# Mutations in an antibody Fv against a Tissierella spore coat protein

The target is a spore coat protein from unclassified Tissierella.

Target sequence: MSDRKTLAPHETIQLRELMSNSILGYKNINASLPMVENPELKSFLTNALNSKKASIEEMHNFVNNIDME

Starting Fv, with its heavy chain (HC) and light chain (LC) each numbered sequentially: VH: QVHLVQSGSELKKPGASVKVSCKASGYTFEDYPMKWVRQAPGQGLEWMGWIFPVLETPAYAQGFTGRFVFSLDTSVDTAFLEISSLKTEDTGIYYCATPIYRDDPSGSGSLITVIVWGRGTLVTVSS VL: QSVLTQPPSASGTPGQSVNISCSGSSSNIGSNVVYWYQQLPGTAPKLLIYRNKHRASGVPDRFSGSKSDTSASLAISGLRSEDEADYYCATYDSSTREDLFGGGTKLTVL

The predicted pose of the binder on its target:
């Protein structure tokens, strides 16, 4: 049974990379959104943006509060 | 080097407003939250909340949801705390702080946490 | 607003050891890592310990941290006069989704 309170080194690296990529993806969608004219695409990307925002906040909280080797 | 440089002391009357600045350097400002902490005279530290620059979303601790506003100017890597309708109990030192994560230089894959604090801005509210 | 309990004061003589406790609950210390800050008189806080036990850069190894269950402890060995300061524990509370400080402990080196 694994101890889930402490990240292994490869998990820490994966999480750091995921955070960086998520922030970049958020920036790209956010920069593109004002250029979108189709209302259905705008709604889809707005929902994607909000989902990424929530995910980035949760990843930051997780990194700040989890133990690491 | 990461630095947080805060604006100078403020002397205000009740009912006025104050805006404290916190200029960051030495890291990617947008990628880390800025936290605000209050310390009343002779008292302990209180988390006031935070703002995440890339998201531009502030979050306020309970007790700080009214007269306190966090804002940013990302063109000059600066965070602001504004307090409106100042009361004498707002007197204290206001700190900005940011948690920054760096790779362990040993190559272990772990993250070293660096928490950088500004020097604080004394706000005095008196008649 | 603080739900982390620290003794308001602690004392020791130069060269001795002291422990500063931080008592919380399952939703904060029990679920999340603990940070320790030192605040020298008239200065901003600085990070001593992050993620329960890791020393921040430049912090001497006579400072150590630990946690068990819902409590954390900062140990200071080989006390020196420059260790006289206020010490704060801090963590995240998962139930309220807010950061917490302990009330602080004033350490006097006699």
């Amino acid at each position: 049974m694994s101890d889930r309170k402490t990240l292994a080194p490869h998990e820490t690296i994966q999480l750091r990379e995921l955070m960086s990529n998520s922030i970049l993806g958020y920036k790209n969608i956010n920069a593109s959104l004002p250029m979108v004219e189709n209302p259905e695409l705008k709604s889809f990307l707005t929902n994607a943006l909000n989902s990424k925002k929530a995910s980035i906040e949760e990843m930051h909280n997780f990194v700040n509060n989890i133990d690491m080797e | 080097q990461v630095h947080l440089v805060q604006s100078g002391s403020e002397l205000k009357k009740p009912g006025a407003s104050v805006k404290v600045s916190c200029k960051a350097s030495g890291y990617t400002f947008e990628d880390y939250p800025m936290k605000w902490v209050r310390q009343a005279p002779g008292q302990g530290l209180e988390w006031m909340g935070w703002i995440f620059p890339v998201l531009e979303t502030p979050a306020y601790a309970q007790g700080f949801t009214g007269r306190f506003v966090f804002s940013l100017d990302t063109s000059v890597d600066t965070a602001f705390l504004e307090i409106s309708s100042l009361k004498t109990e707002d007197t204290g030192i206001y700190y900005c702080a940011t948690p920054i994560y760096r790779d362990d230089p040993s190559g272990s894959g772990s993250l070293i946490t660096v928490i950088v604090w500004g020097r604080g801005t004394l706000v005095t509210v008196s008649s | 607003q603080s739900v982390l309990t620290q003794p308001p004061s602690a004392s020791g003589t130069p060269g001795q050891s002291v422990n500063i406790s931080c008592s919380g609950s399952s939703s904060n210390i029990g679920s999340n890592v603990v940070y320790w800050y030192q605040q020298l008189p008239g200065t901003a806080p600085k990070l001593l310990i992050y993620r329960n036990k890791h020393r921040a850069s430049g912090v001497p190894d006579r400072f150590s941290g630990s946690k068990s269950d819902t409590s954390a402890s900062l140990a200071i060995s080989g006390l020196r006069s420059e260790d006289e300061a206020d010490y704060y524990c801090a963590t995240y509370d998962s139930s309220t989704r807010e950061d917490l400080f302990g009330g602080g402990t004033k350490l006097t080196v006699l």

All structures here are computed, and every effect on binding is a prediction that has not been checked by experiment.

## HC I115V

This mutation removes a methyl group from HC Ile115, a CDR-H3 residue with no consistent contact with the target. Predicted binding is essentially unchanged. Valine also stays clear of the target, and although LC Val33 loses its contact with target Ile66, the methyl group seems to matter little. The starting Fv remains the working design.

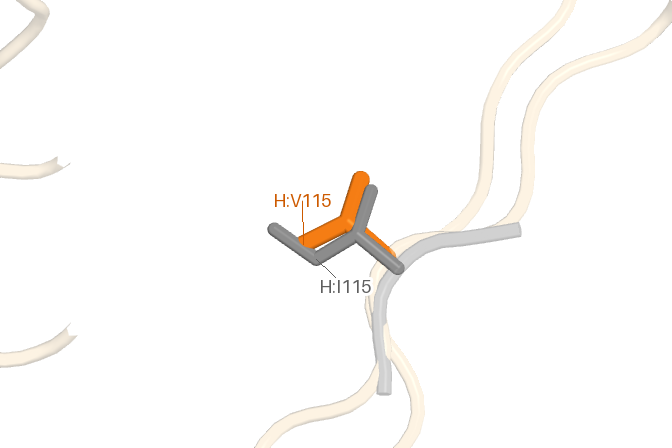
HC I115V, with no target residue near enough to draw; close-ups show the old side chain in gray, the new one in orange and target residues in blue. Here and below, any dashes link polar atoms that lie close in one sampled model; a bond that most other predictions lack is treated as absent in the text.

## HC P99Q

HC Pro99, at the base of CDR-H3, only grazes target His60 and Asn64. Replacing it with glutamine improves predicted binding, and the mutation enters the working design.

Gln99 makes only marginal contact with target Asn64, so direct interactions do not explain the gain. One possibility is that lifting proline's backbone constraint lets the loop settle more favorably.

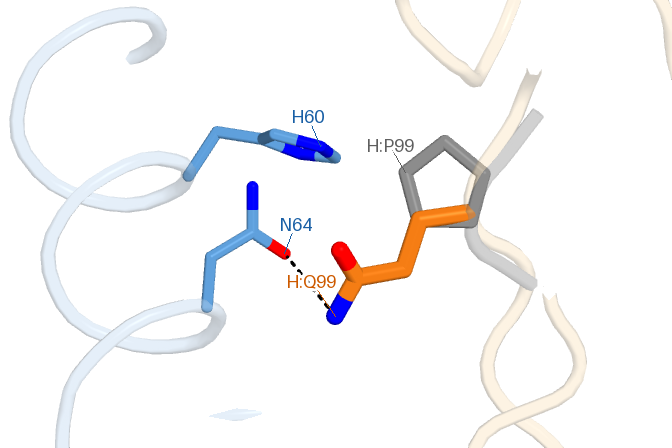
HC P99Q beside target His60 and Asn64.

## HC Y101Q

Glutamine replaces HC Tyr101 in CDR-H3, which lies against target Val63 and Asn64 and hydrogen-bonds to the latter. The variant leaves predicted binding about the same. Gln101 keeps both the contact with target Val63 and the hydrogen bond, suggesting that reach and a polar tip matter more here than an aromatic ring. The working design keeps tyrosine.

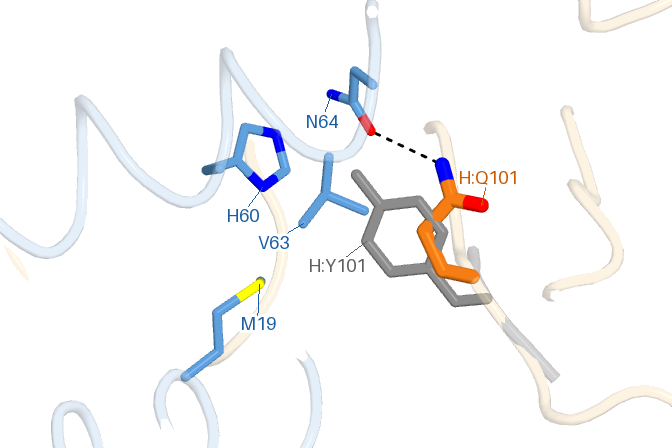
HC Y101Q with target Met19, His60, Val63 and Asn64.

## HC P33A

HC Pro33 in CDR-H1 rests against target His60. With alanine in its place, predicted binding is reduced, so proline stays. Ala33 still touches the histidine. The cost may come from a less complete fit, or from losing the ring that restricts the loop's backbone.

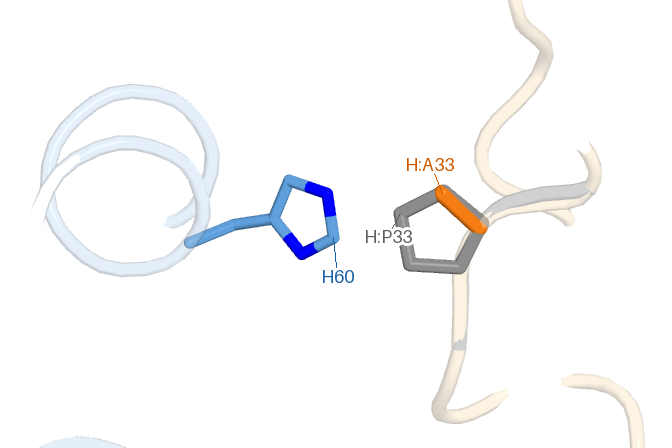
HC P33A next to target His60.

## HC D103F

This variant puts phenylalanine at HC Asp103, a CDR-H3 residue that forms a salt bridge with target Arg16. There is no appreciable change in predicted binding, and aspartate is retained.

Phe103 lies against target Thr12 and Arg16. Elsewhere, HC Thr57 gains contact with target Lys53, while target Asp67 gains a backbone hydrogen bond with LC Ser31 and a salt bridge with LC Lys67. However, the salt bridge from HC Asp31 to target Lys27 disappears, and both HC Leu111 and LC Arg51 lose contact with target Met68. The gains and losses plausibly cancel.

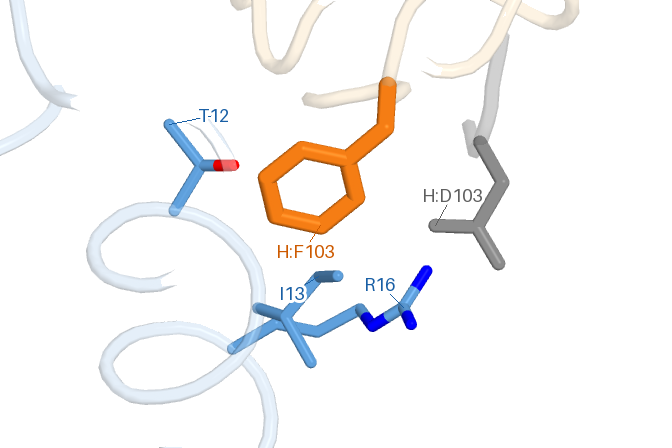
HC D103F with target Thr12, Ile13 and Arg16.

## LC R51M

LC Arg51 in CDR-L2 hydrogen-bonds to the backbone of target Val63 and Ile66 and lies along target Asp67 and Met68, where a helix gives way to the terminal loop. Mutating it to methionine greatly reduces predicted binding.

The variant has no reliably modeled binding pose, so its contacts cannot be interpreted. Methionine is long and flexible but lacks arginine's charge and hydrogen-bond donors, which probably suit the exposed carbonyls and acidic residues of this stretch. Arginine stays in the working design.

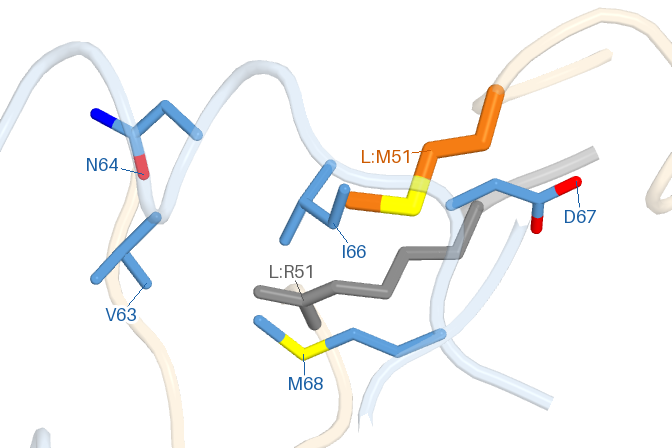
LC R51M with target Val63, Asn64, Ile66, Asp67 and Met68.

## HC P33S

HC Pro33, whose ring meets target His60, now becomes serine. Predicted binding is reduced, and the mutation is not kept.

Ser33 maintains contact with the histidine and adds a hydrogen bond to it. HC Thr57 also gains contact with target Lys53, and HC Tyr101 bonds to the backbone of target Val63, but HC Trp50 loses contact with target Glu57. Since alanine and serine both touch the histidine and both fall short, proline's shape or rigidity seems to be worth more than an added hydrogen bond.

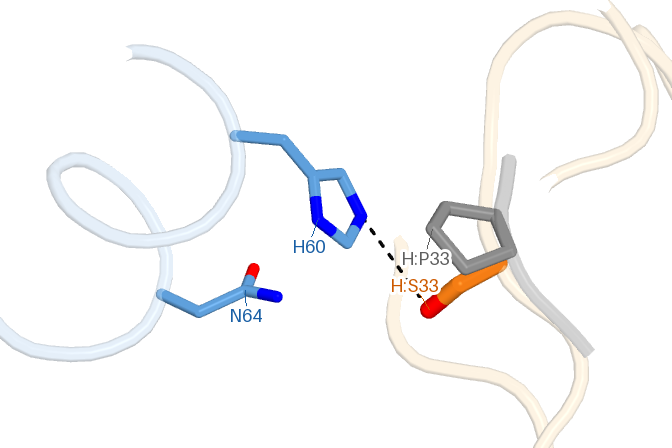
HC P33S near target His60 and Asn64.

## LC E98H

Histidine replaces LC Glu98, a CDR-L3 residue that makes no lasting contact with the target. The result is reduced predicted binding. His98 does not engage the target either, so the contacts offer no explanation, though an effect on local charge or loop shape is possible. Glutamate is retained.

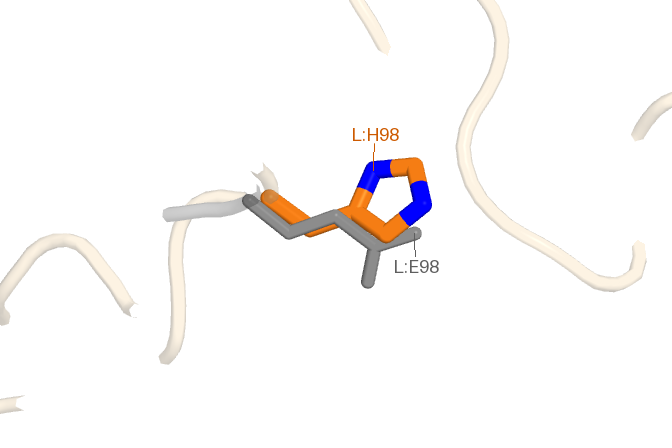
LC E98H, with no target residue close enough to show.

## HC L111Y

HC Leu111 in CDR-H3 sits against target Thr12 and Met68. Exchanging it for tyrosine reduces predicted binding, and the working design keeps leucine.

Tyr111 holds both contacts and also reaches target Arg16. HC Tyr101 gains a hydrogen bond to the backbone of target Val63, while LC Arg51 gains a salt bridge with target Asp67 and a hydrogen bond to the backbone of target Met68. These additions do not account for the decline. The larger, more polar ring may carry a cost in crowding or in shedding water.

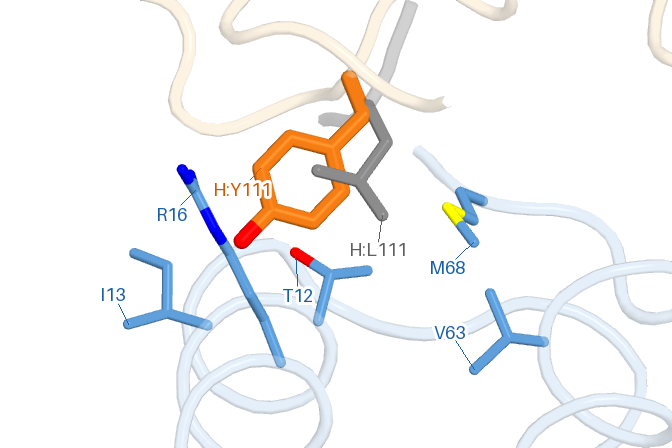
HC L111Y among target Thr12, Ile13, Arg16, Val63 and Met68.

## HC F52P

This mutation places proline at HC Phe52, whose ring projects from CDR-H2 onto target Ile56 and His60, a helical turn apart. Predicted binding is sharply reduced, and modeling yields no dependable arrangement of the complex. Proline cannot cover the same surface and may also distort the loop, and this variant does not separate the two effects. Phenylalanine stays.

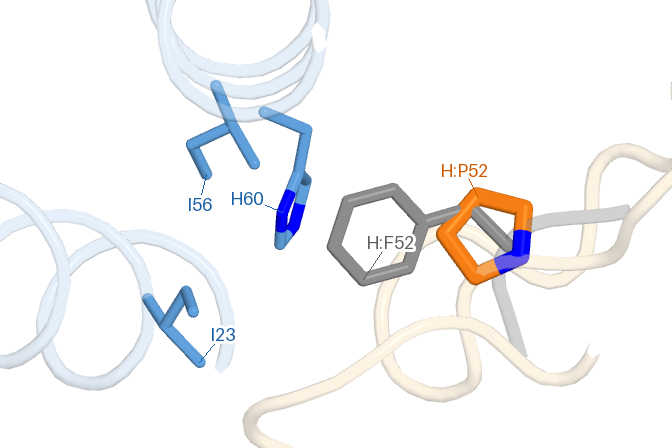
HC F52P with target Ile23, Ile56 and His60.

## HC L55F

HC Leu55 in CDR-H2 nestles among target Tyr26, Lys53, Ile56 and Glu57. When it becomes phenylalanine, predicted binding is reduced. The placement of this variant on the target is too uncertain to assign contacts. A likely reading is that the site accommodates a branched aliphatic side chain more easily than a larger, flat ring, even though both are hydrophobic. Leucine is retained.

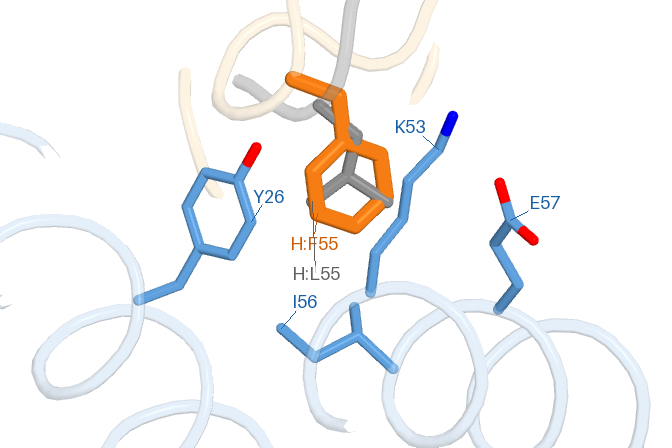
HC L55F with target Tyr26, Lys53, Ile56 and Glu57.

## LC H54R

Arginine replaces LC His54, a CDR-L2 residue in only faint contact with target Met68. Predicted binding is improved, and the mutation joins HC P99Q in the working design.

Arg54 hydrogen-bonds to the backbone of target Met68. The longer side chain probably brings a donor within reach of the carbonyl, and its positive charge may also complement the neighboring target Asp67 and Glu69.

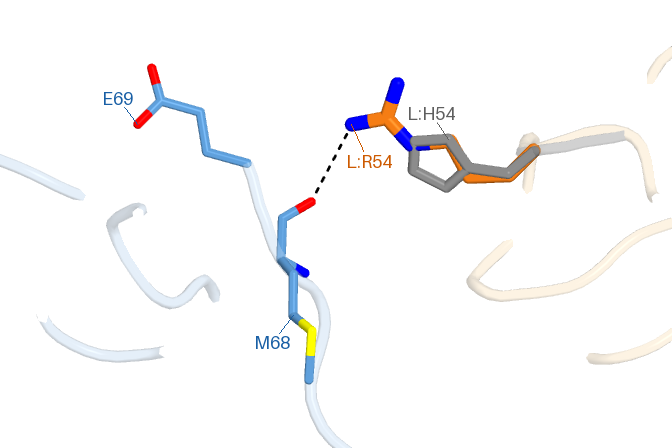
LC H54R beside target Met68 and Glu69.

## HC P58T

HC Pro58 in CDR-H2 has no persistent contact with the target, and here it becomes threonine. The variant shows improved predicted binding and becomes the working design.

Thr58 makes no regular contact either, but its neighbor HC Thr57 gains a hydrogen bond to target Glu57. Meanwhile, HC Glu30 loses its salt bridge with target Lys27, and the backbone of HC Leu55 loses a hydrogen bond to target Lys53. The benefit appears indirect, perhaps arising from a backbone adjustment that positions HC Thr57 better.

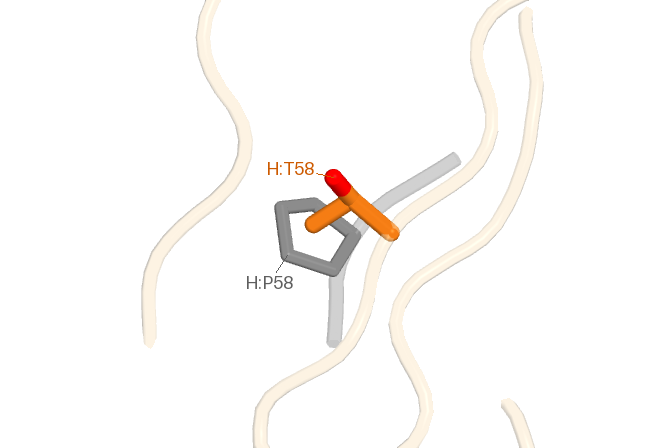
HC P58T, with no target residue within drawing range.

## HC T57A

Alanine replaces HC Thr57, the CDR-H2 residue that now hydrogen-bonds to target Glu57. Predicted binding is reduced by a large margin, so threonine stays.

Ala57 merely brushes target Lys53 and Glu57. HC Tyr101 also loses its hydrogen bond to the backbone of target Val63, while HC Glu30 regains its salt bridge with target Lys27. The result suggests that the bond between hydroxyl and carboxylate is important, although threonine's branched shape may also support the loop.

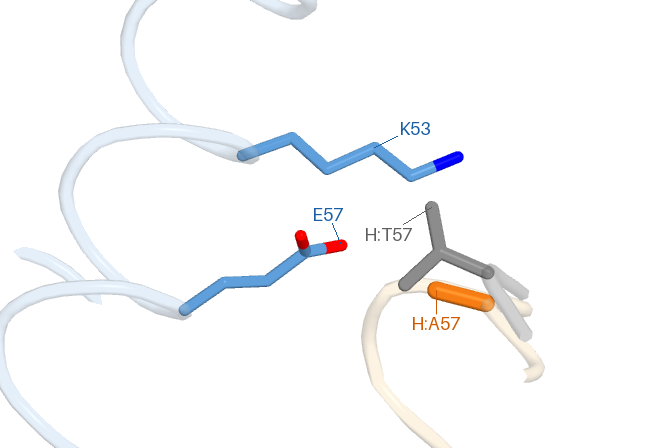
HC T57A next to target Lys53 and Glu57.

## HC Y32N

HC Tyr32 in CDR-H1 leans on target His60. With asparagine at this position, predicted binding is effectively unchanged. Asn32 scarcely reaches the histidine, and LC Tyr92 loses a hydrogen bond to target Asn61. Neither interaction seems decisive, possibly because HC Pro33 and HC Phe52 still cover the histidine. The working design keeps tyrosine.

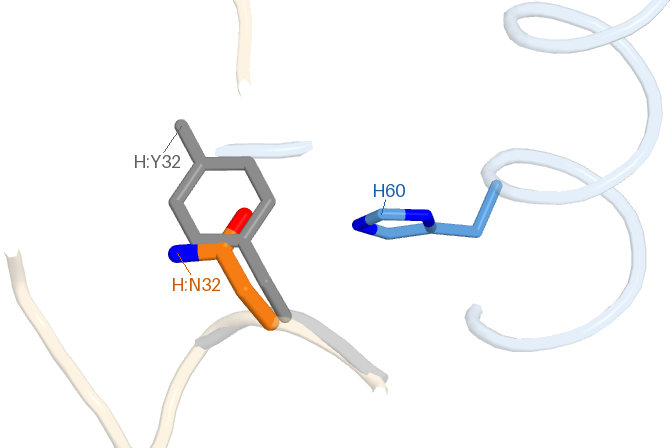
HC Y32N beside target His60.

## LC R51F

In the current working design, LC Arg51 lies against target Asp67 and Met68, without its earlier hydrogen bonds to the target backbone. Substituting phenylalanine strongly reduces predicted binding, and arginine is retained.

Phe51 contacts target Ile66 and Asp67, but nearby interactions give way. HC Ser110 loses its hydrogen bond to the backbone of target Glu69, and LC Val33 loses both its backbone hydrogen bond with target Asn65 and its contact with target Asp67. New contacts from HC Gln99 to target Asn64 and from HC Asp103 to target Arg16 do not compensate, nor does a salt bridge from HC Glu30 to target Lys27. Taken with the methionine variant, this suggests that hydrophobic contact cannot replace a charged, polar group beside the target's acidic tail.

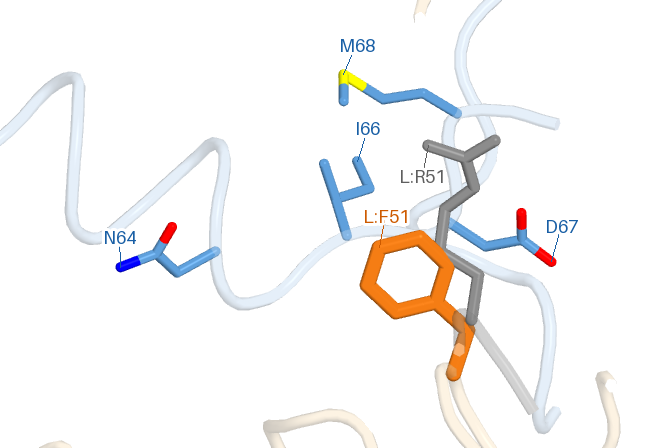
LC R51F with target Asn64, Ile66, Asp67 and Met68.

## The final design

The best design overall carries HC P58T, HC P99Q and LC H54R. Its predicted binding is greatly improved over the starting Fv, and its interface is modeled with confidence.

Final sequence: VH: QVHLVQSGSELKKPGASVKVSCKASGYTFEDYPMKWVRQAPGQGLEWMGWIFPVLETTAYAQGFTGRFVFSLDTSVDTAFLEISSLKTEDTGIYYCATQIYRDDPSGSGSLITVIVWGRGTLVTVSS VL: QSVLTQPPSASGTPGQSVNISCSGSSSNIGSNVVYWYQQLPGTAPKLLIYRNKRRASGVPDRFSGSKSDTSASLAISGLRSEDEADYYCATYDSSTREDLFGGGTKLTVL

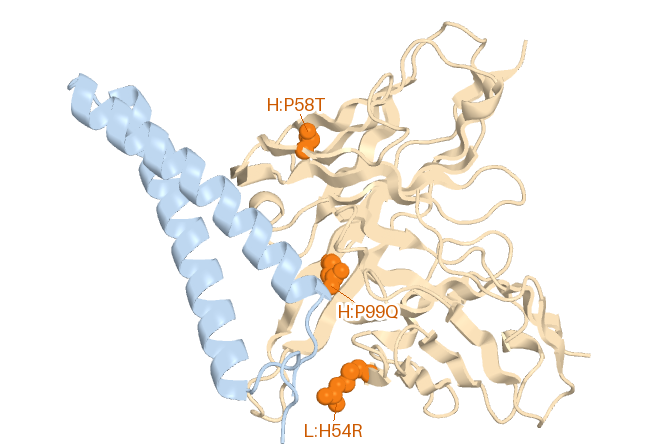
The whole final complex, with the target in pale blue, the binder in pale orange and the side chains that differ from the start as orange spheres.

## What this target wants from a binder

Along the target's helices, the predictions favor closely fitted nonpolar side chains: an aromatic ring at HC 52 over target Ile56 and His60, leucine at HC 55 beside target Tyr26, and proline at HC 33 against target His60. Next to this patch, they favor threonine at HC 57, hydrogen-bonded to target Glu57.

At the acidic tail, they favor long, positively charged side chains, with LC Arg51 along target Asp67 and Met68 and LC Arg54 reaching the backbone of the latter. Leucine is preferred to tyrosine at HC 111. The final model also has salt bridges from HC Asp31 to target Lys27 and from LC Arg97 to target Glu58, and a backbone hydrogen bond between LC Val33 and target Asn65, though no variant mutates those binder residues.

Positions with little or no direct contact also affect predicted binding: threonine at HC 58 and glutamine at HC 99 are favored over proline, and glutamate at LC 98 over histidine. HC 32, 101, 103 and 115 each tolerate the one substitution tried.

The predictions argue against hydrophobic replacements for LC Arg51, aromatic rings in place of the interface leucines, and trimming HC Pro33, Phe52 or Thr57. They favor shape and charge that suit each site over simply adding contacts.